Scientist: The surface in question lies on the major tail protein of an Azeevirinae phage, where strands, loops and a helical stretch present a mix of aromatic, polar and charged side chains. The binder is an antibody Fv.

The target sequence is MTTSPRYTAAEAAYVNSRSGETTPVHWGVLDNETGLFAPFGSPSRDLAEYAAERIAANPNAGWTFVEPVDLVTEEPAAPRFEWTGADYLESGGYRSTGYGAVDHKLGRFFPFSDDPSDPDGSAFTADVAANPHKYAFATDYTITK

The starting design is VH: QVQLQESGPGLVKPSETLSLTCTVSGFSISDGRWHWVRQAPGKGLEWLGVIDYDGDTNYNTPFTSRLTISVDTSKNQFSLKLSSVTAADTAVYYCARQKHEVIDHWGQGTLVTVSS VL: EIVLTQSPDFQSVTPKEKVTITCRASQSVKSALHWYQQKPDQSPKLLIKHAGYPQSGIPSRFSGSGSGTDFTLTINSLEAEDAATYYCQQSLSEPFTFGQGTKLEIK

Here is the predicted structure of the unmutated complex.
């Protein structure tokens, strides 16, 4: 799931068409193709993410979309897997520094080389993402630079 | 730019102790793991053991009673002592660096002959 | 200890031909399998790391593949300077072990 999804969790308000009042900002689902917002009485990001998945799976299920007001613009999420520098505990129990792939979700660092611009860095990171069980990793690391 | 160079006597008498030093330049010995590997004439590579900068070692099983690997961080060197040598210990001895889970640099090797 | 068995032990090869050398591990080493080239009277040189990643400066005719127990080094269009002995080596667990070597000669 590395593509930019059409439906994403977002925080926004909207104008209630009956009362004319603007609602408080709350979690709901943004349609990134239309810019419209599905209000969802979700108290949390997690529930809005689940709702976005349900809408993507059944787009014709009668969901209501409105113009958002005060749409909260989030910074893009960092990728789960990333080529980066780290100070890490090597197998055998000593600290080393170098470059490799980090899995931000599981907290694993996969060391590869001393070259920050290694021409194989992107390919290695992609293979770690697809086949993490193929590679040794450190759990005790600090992202550097 | 990392360079490793083995040094020590090329001839050792049977029953005596083989002693070699690896001098590391272009890289700090505290940033890596340091290996000794040997190769008898016409034969394959045989891993002897490894040390890190704080002196923690691991030796290949046949050598646990005869092998000592040590490190001197102030001189950026690590060393091998192999006691009670026989003709079977005649080999080219290599030092090597491990980093990023791989041995990526080797010394030029030094021949040690055990002469009866 | 993890035993690495290479095949063949020796091969005489015509220039420009494709050469395939295999390494089989007695148990899984994941991708912690590396290839070294040793030319006559020289020290070993890292050729391929982590099963499939050529070291910087290695000619593109060298490639590696495999994971787990079965690994292959391939030389596409062999050149005269490739006459050497090739070793696989595992770093999954100590003691580190090497294959017995594959000697390539040029016809």
């Amino acid at each position: 799931m590395t593509t930019s999804p059409r439906y994403t969790a977002a925080e926004a308000a909207y104008v209630n068409s009956r009362s004319g009042e603007t609602t408080p900002v709350h979690w709901g689902v943004l349609d990134n193709e239309t810019g419209l917002f599905a209000p969802f009485g979700s108290p949390s990001r997690d529930l809005a993410e689940y709702a976005a998945e349900r809408i993507a799976a059944n787009p014709n299920a009668g969901w209501t979309f409105v113009e958002p007001v005060d749409l909260v613009t989030e910074e893009p999420a960092a990728p789960r897997f990333e080529w980066t520098g780290a100070d890490y505990l090597e197998s055998g129990g000593y600290r080393s520094t170098g470059y490799g792939a980090v899995d931000h979700k599981l907290g694993r660092f996969f060391p590869f080389s001393d070259d920050p611009s290694d021409p194989d860095g992107s390919a290695f990171t992609a293979d770690v993402a697809a086949n993490p069980h193929k590679y040794a990793f450190a759990t005790d690391y600090t992202i550097t630079k | 730019q990392v360079q490793l160079q083995e040094s020590g006597p090329g001839l050792v008498k049977p029953s005596e102790t083989l002693s070699l030093t690896c001098t590391v330049s272009g890289f700090s010995i505290s940033d890596g793991r340091w290996h000794w590997v040997r190769q008898a004439p016409g034969k394959g590579l045989e891993w002897l053991g490894v040390i890190d900068y704080d002196g923690d070692t691991n030796y290949n099983t046949p050598f646990t009673s005869r092998l000592t690997i040590s490190v001197d961080t102030s001189k950026n060197q690590f060393s091998l002592k192999l006691s009670s040598v026989t003709a079977a210990d005649t080999a080219v001895y290599y030092c090597a660096r491990q980093k990023h889970e791989v041995i990526d640099h080797w010394g030029q090797g030094t021949l040690v002959t055990v002469s009866s | 200890e993890i035993v690495l068995t290479q095949s063949p032990d020796f091969q005489s090869v015509t220039p420009k031909e494709k050469v395939t050398i295999t390494c089989r591990a007695s148990q899984s080493v994941k991708s912690a399998l590396h290839w070294y080239q040793q030319k006559p009277d020289q020290s070993p040189k890292l050729l391929i790391k982590h099963a499939g990643y050529p070291q910087s400066g290695i000619p593109s005719r060298f490639s590696g593949s495999g994971s787990g127990t079965d690994f292959t080094l391939t030389i596409n269009s062999l050149e005269a300077e490739d006459a050497a002995t090739y070793y696989c080596q595992q770093s999954l667990s100590e003691p580190f072990t090497f294959g017995q070597g594959t000697k390539l000669e040029i016809k």

Colleague: All the structures and outcomes we discuss are predicted by a model, and none is measured. HC and LC mark the binder's heavy and light chains, each numbered sequentially; unmarked residues are the target's. Each trial modifies the template, the best design so far. The starting design has no reliable placement on the target.

Scientist: What comes of HC Tyr53→Phe in CDR-H2 with LC Tyr53→Leu in CDR-L2?

Colleague: The pair scores below the template. One replacement removes a hydroxyl and the other an aromatic ring, but neither design is placed reliably, so contacts cannot explain the drop.

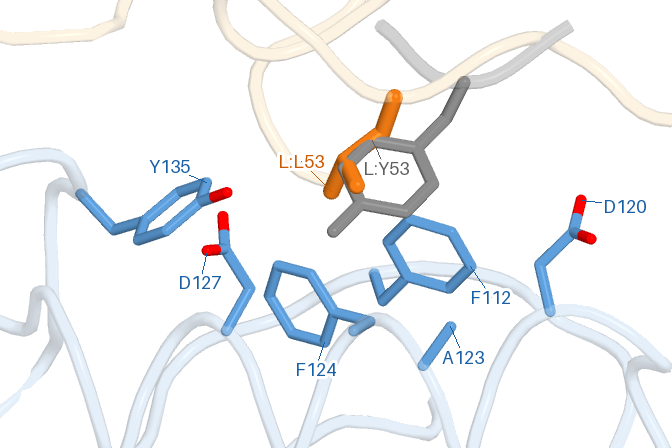
LC Tyr53→Leu near target Phe112, Phe124 and Tyr135, with the old side chain gray, the new one orange and target residues blue. Each close-up shows one of several predicted models, with close polar atoms joined by dashes; the discussion ignores those that don't recur across predictions.

Scientist: And LC Ser91→Thr, in CDR-L3?

Colleague: It scores about level, and the template stays. With the extra methyl group, the binding mode remains unresolved.

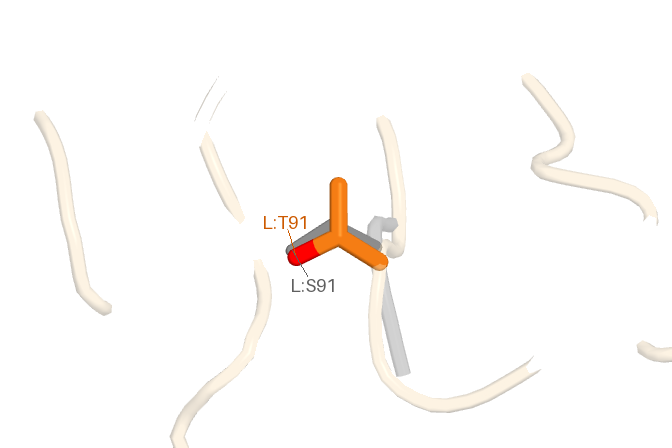
LC Ser91→Thr, with no target residue near enough to draw.

Scientist: What about LC Lys30→Tyr in CDR-L1 together with LC Tyr53→Trp?

Colleague: That is predicted to boost binding, and both replacements enter the template. A defined pose emerges, with LC Trp53 lying against Phe112 and the helical residues Asp120, Ala123, Phe124 and Asp127, and hydrogen bonding to Tyr135. The indole plausibly suits this spot by combining a broad face with a hydrogen bond donor. LC Tyr30 only grazes His133 and Lys134.

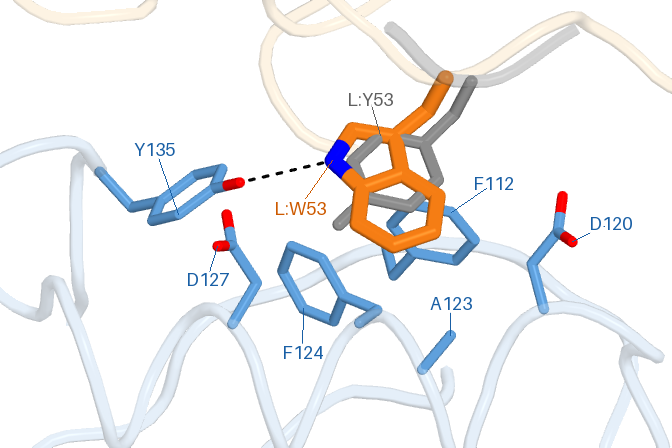
LC Tyr53→Trp among target Phe112, Asp120, Ala123, Phe124, Asp127 and Tyr135.

Scientist: Suppose HC Asp31→Asn in CDR-H1 accompanies the reversal LC Tyr30→Lys?

Colleague: Predicted binding is essentially unchanged, so the template keeps LC Tyr30. HC Asn31 brushes Ser96, where the aspartate has no lasting contact, and LC Lys30 skims the same loop residues as the tyrosine. This suggests that LC Trp53 supplies most of the earlier gain.

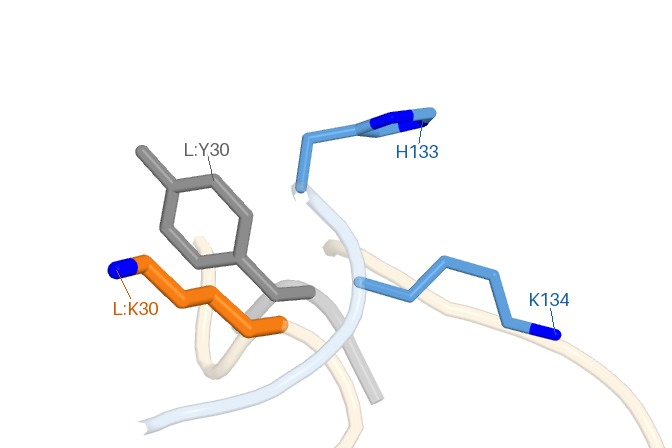
LC Tyr30→Lys beside target His133 and Lys134.

Scientist: How does LC Trp53→Phe do alone?

Colleague: By the model, it is less likely to bind, and the pose becomes uncertain. This trial isolates the tryptophan's value. Phenylalanine is smaller and cannot donate a hydrogen bond to Tyr135, and either difference could matter.

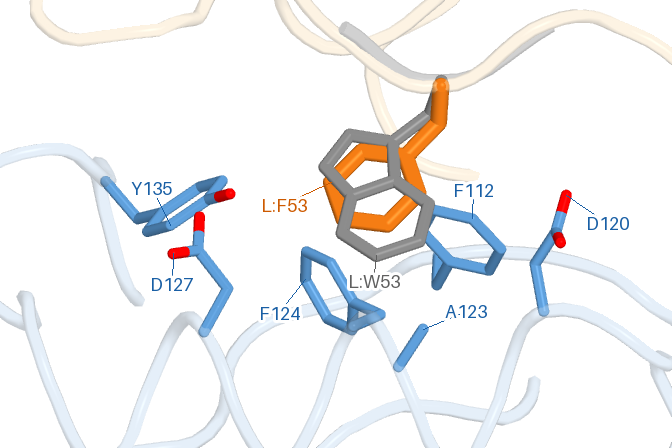
LC Trp53→Phe near target Phe112, Phe124 and Tyr135.

Scientist: What of HC His100→Tyr in CDR-H3, with LC Trp53→Met?

Colleague: It scores far below the template and has no dependable pose. In the template, HC His100 hydrogen bonds to Tyr88 and Asp114, makes a backbone hydrogen bond to Glu90, and rests against Gly98 and Phe112 through Asp114. Tyrosine may be too long for that niche, while methionine gives up the indole's flat face. Their effects cannot be separated here.

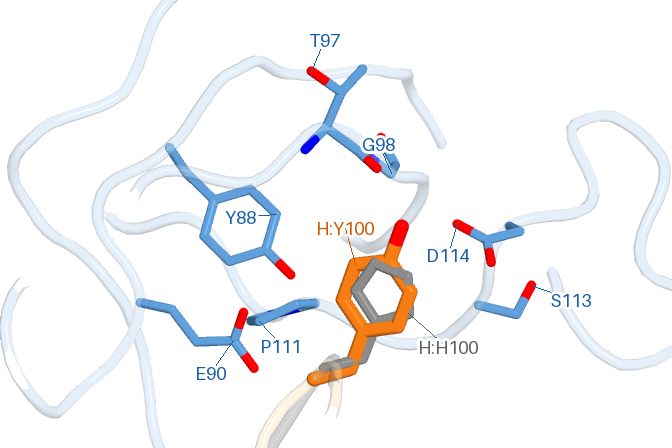
HC His100→Tyr near target Tyr88, Glu90, Ser113 and Asp114.

Scientist: And HC Gly32→Ser in CDR-H1, paired with LC Trp53→Phe?

Colleague: The combination is predicted to diminish binding. HC Gly32 lightly contacts Tyr94 in the template, but the variant cannot be placed with confidence. Since LC Phe53 is already a setback alone, we learn only that the serine fails to rescue it.

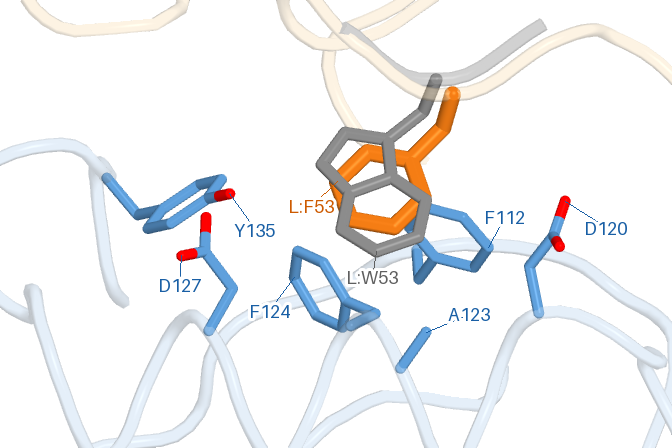
LC Trp53→Phe with target Phe112, Asp120, Phe124 and Tyr135.

Scientist: What happens with HC His100→Phe plus LC Trp53→Phe?

Colleague: The model makes it far less likely to bind, with no settled pose. The drop exceeds that for LC Phe53 alone, which implicates the histidine's loss too. A compact, polar ring seems to suit the space beside Asp114 better than either larger ring tried.

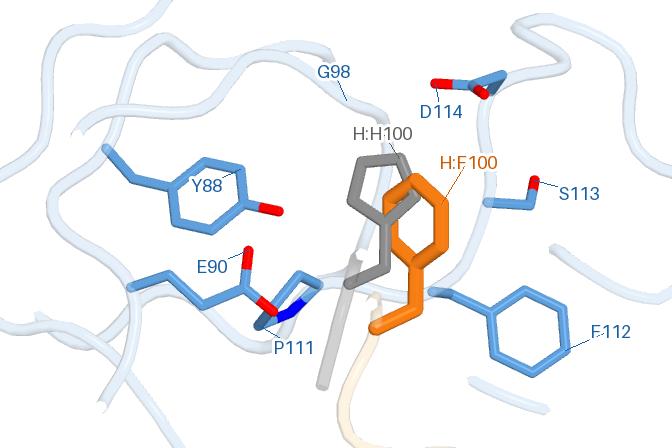
HC His100→Phe among target Tyr88, Glu90, Phe112 and Asp114.

Scientist: How about HC Asp31→Tyr with LC Ser31→Glu in CDR-L1?

Colleague: This trial scores below the template, and its placement is unclear. HC Asp31 has no stable contact to lose, whereas LC Ser31 sits against Tyr135 and hydrogen bonds to the backbone of Lys134, partly through its own backbone. Glutamate might disrupt that close approach, though the bulky tyrosine could also be responsible.

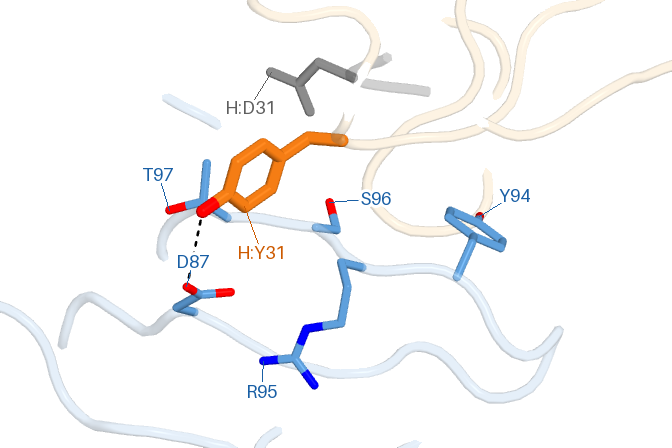
HC Asp31→Tyr near target Asp87, Tyr94, Arg95, Ser96 and Thr97.

Scientist: What do HC Arg33→Leu in CDR-H1 and LC Glu94→Tyr in CDR-L3 do?

Colleague: Together they are predicted to boost binding greatly, and both join the template. HC Leu33 lies against target Tyr94, as the arginine does. LC Tyr94 reaches target Gly92 and Tyr94, where the glutamate has no consistent partner. Trading charged side chains for less polar ones probably encloses the target's ring better, though neither replacement earns the credit alone.

Elsewhere, HC Val50 now meets Tyr94, HC Asp56 forms a backbone hydrogen bond to it, and HC Lys99 hydrogen bonds to Thr97. HC His100 loses its hydrogen bonds to Tyr88, Glu90 and Asp114, so those particular bonds appear dispensable.

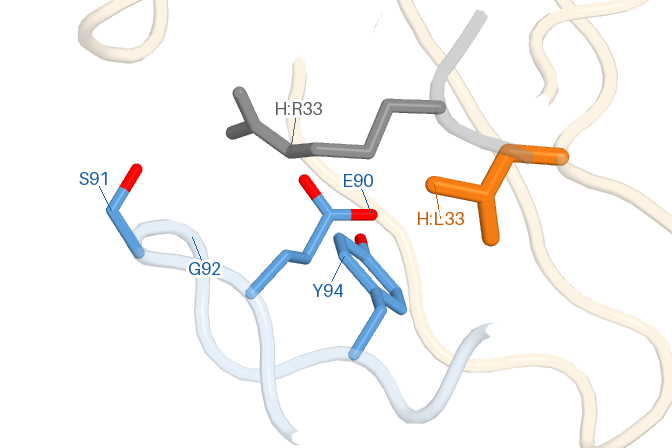
HC Arg33→Leu near target Glu90, Ser91, Gly92 and Tyr94.

Scientist: And HC Asp52→Ile in CDR-H2 with HC Lys99→Tyr in CDR-H3?

Colleague: They score far below the template, leaving no trustworthy pose. In the template, HC Asp52 touches Tyr94, while HC Lys99 bonds to Thr97 and forms a salt bridge with Asp114. Losing that charge pair is a likely cost, and the branched isoleucine may add another.

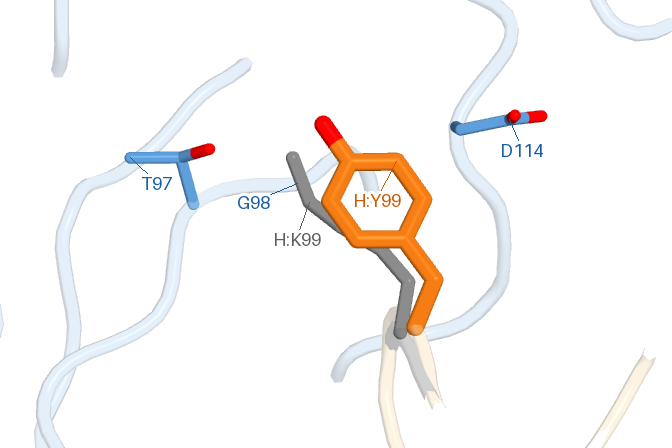
HC Lys99→Tyr beside target Thr97, Gly98 and Asp114.

Scientist: What about HC Glu101→Leu by itself, also in CDR-H3?

Colleague: It is more likely to bind, by the model, and becomes the template. The glutamate rests on Pro111 but puts its negative charge near Glu90. Leucine only brushes those two residues, so relief of repulsion is a likelier explanation than tighter packing there. LC Tyr94 also gains contact with target Ser91.

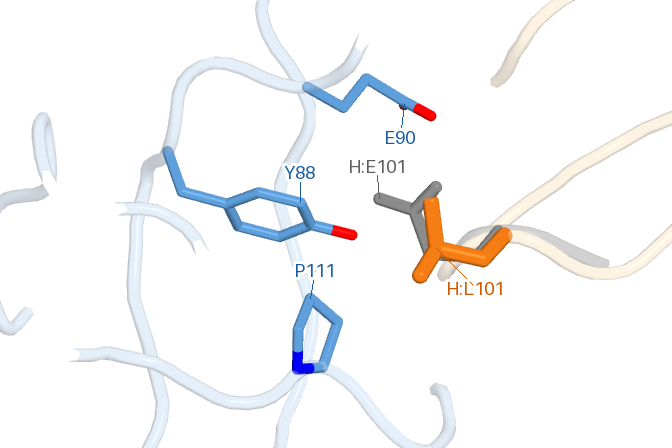
HC Glu101→Leu near target Tyr88, Glu90 and Pro111.

Scientist: How do HC Asp54→Glu in CDR-H2 and LC Ser91→Thr fare?

Colleague: They score on a par with the template and are not kept. Neither acid at HC position 54 holds a target contact, and either residue at LC position 91 just skims target Ser91. These conservative changes seem to have little to disturb.

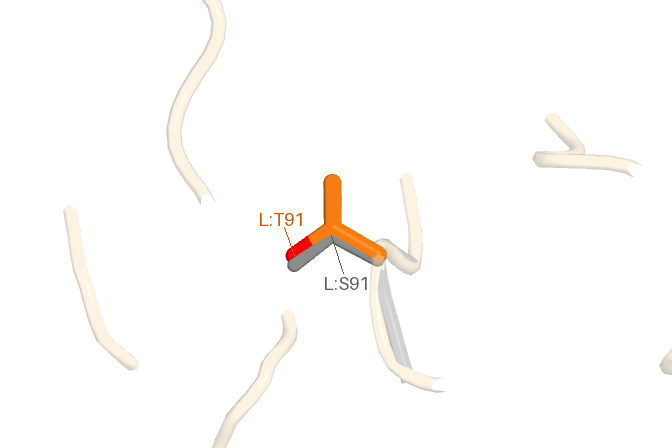
LC Ser91→Thr, with no target residue within drawing range.

Scientist: What follows from HC Leu101→Asp with LC Ser31→Val?

Colleague: Binding is predicted to diminish sharply, and the pose is no longer reliable. Aspartate presumably restores the repulsion with Glu90, while valine removes a hydroxyl and adds bulk beside the backbone of Lys134. Either or both could account for it.

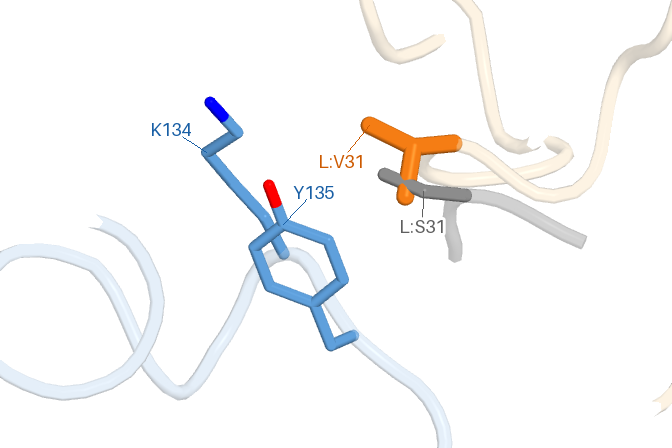
LC Ser31→Val beside target Lys134 and Tyr135.

Scientist: And HC Leu33→Met with the framework replacement LC Lys49→Met?

Colleague: That variant scores far below the template. HC Met33 still meets Tyr94 and LC Met49 still meets Phe112, so their own contacts do not explain it. Elsewhere, HC Val50 leaves Tyr94 and HC Arg97 loses its salt bridge to Asp114. Those losses may outweigh a new contact between LC Ser67 and Lys134 and the separation of HC Asp104 from the like-charged Asp114.

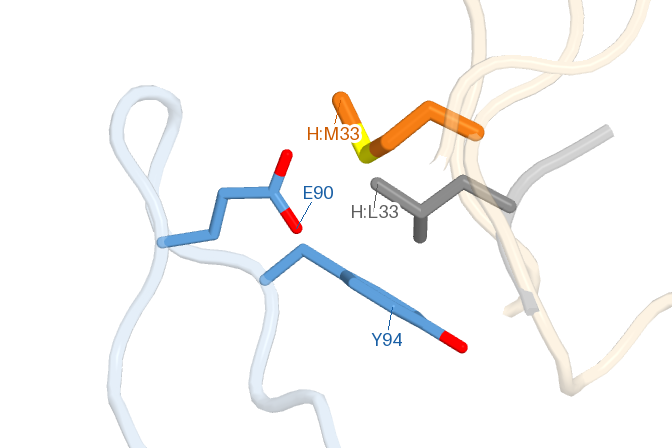
HC Leu33→Met near target Glu90 and Tyr94.

Scientist: Which design comes out best overall?

Colleague: The template carrying HC Arg33→Leu, HC Glu101→Leu, LC Lys30→Tyr, LC Tyr53→Trp and LC Glu94→Tyr. It scores far above the start, with a confidently predicted interface.

Its sequence is VH: QVQLQESGPGLVKPSETLSLTCTVSGFSISDGLWHWVRQAPGKGLEWLGVIDYDGDTNYNTPFTSRLTISVDTSKNQFSLKLSSVTAADTAVYYCARQKHLVIDHWGQGTLVTVSS VL: EIVLTQSPDFQSVTPKEKVTITCRASQSVYSALHWYQQKPDQSPKLLIKHAGWPQSGIPSRFSGSGSGTDFTLTINSLEAEDAATYYCQQSLSYPFTFGQGTKLEIK

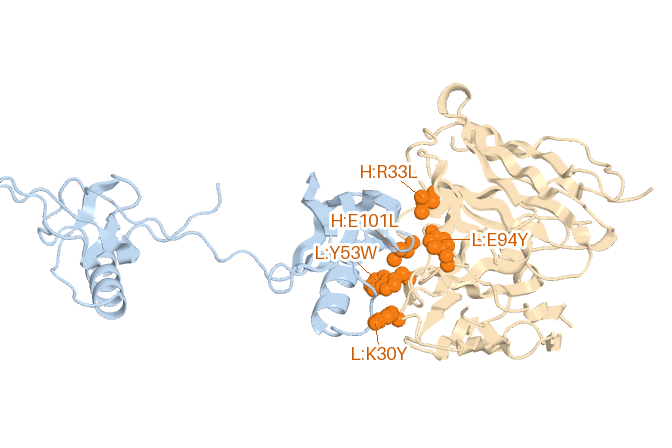
The whole final complex, with the target pale blue, the binder pale orange and side chains that differ from the start as orange spheres.

Scientist: So what does this target want from a binder?

Colleague: The predictions favor covering two aromatic regions. At Phe112 and the neighboring helix, they prefer LC Trp53, a large ring that also hydrogen bonds to Tyr135, with LC Lys49 and LC His50 alongside. Around target Tyr94, they favor hydrophobic and aromatic side chains, with HC Leu33 and LC Tyr94 as a pair, supported by CDR-H2.

Near Asp114, they favor the positive charges of HC Arg97 and HC Lys99 and the compact ring of HC His100, which ends up hydrogen bonded to the backbone of Phe112. Small, polar LC Ser31 appears to suit the backbone of Lys134. These preferences rest on contacts and paired replacements, so they are less certain.

The clearest things to avoid are a smaller side chain at LC position 53 and an acid at HC position 101, next to Glu90. The paired methionines add a caution: replacements can keep their own contacts and still diminish predicted binding.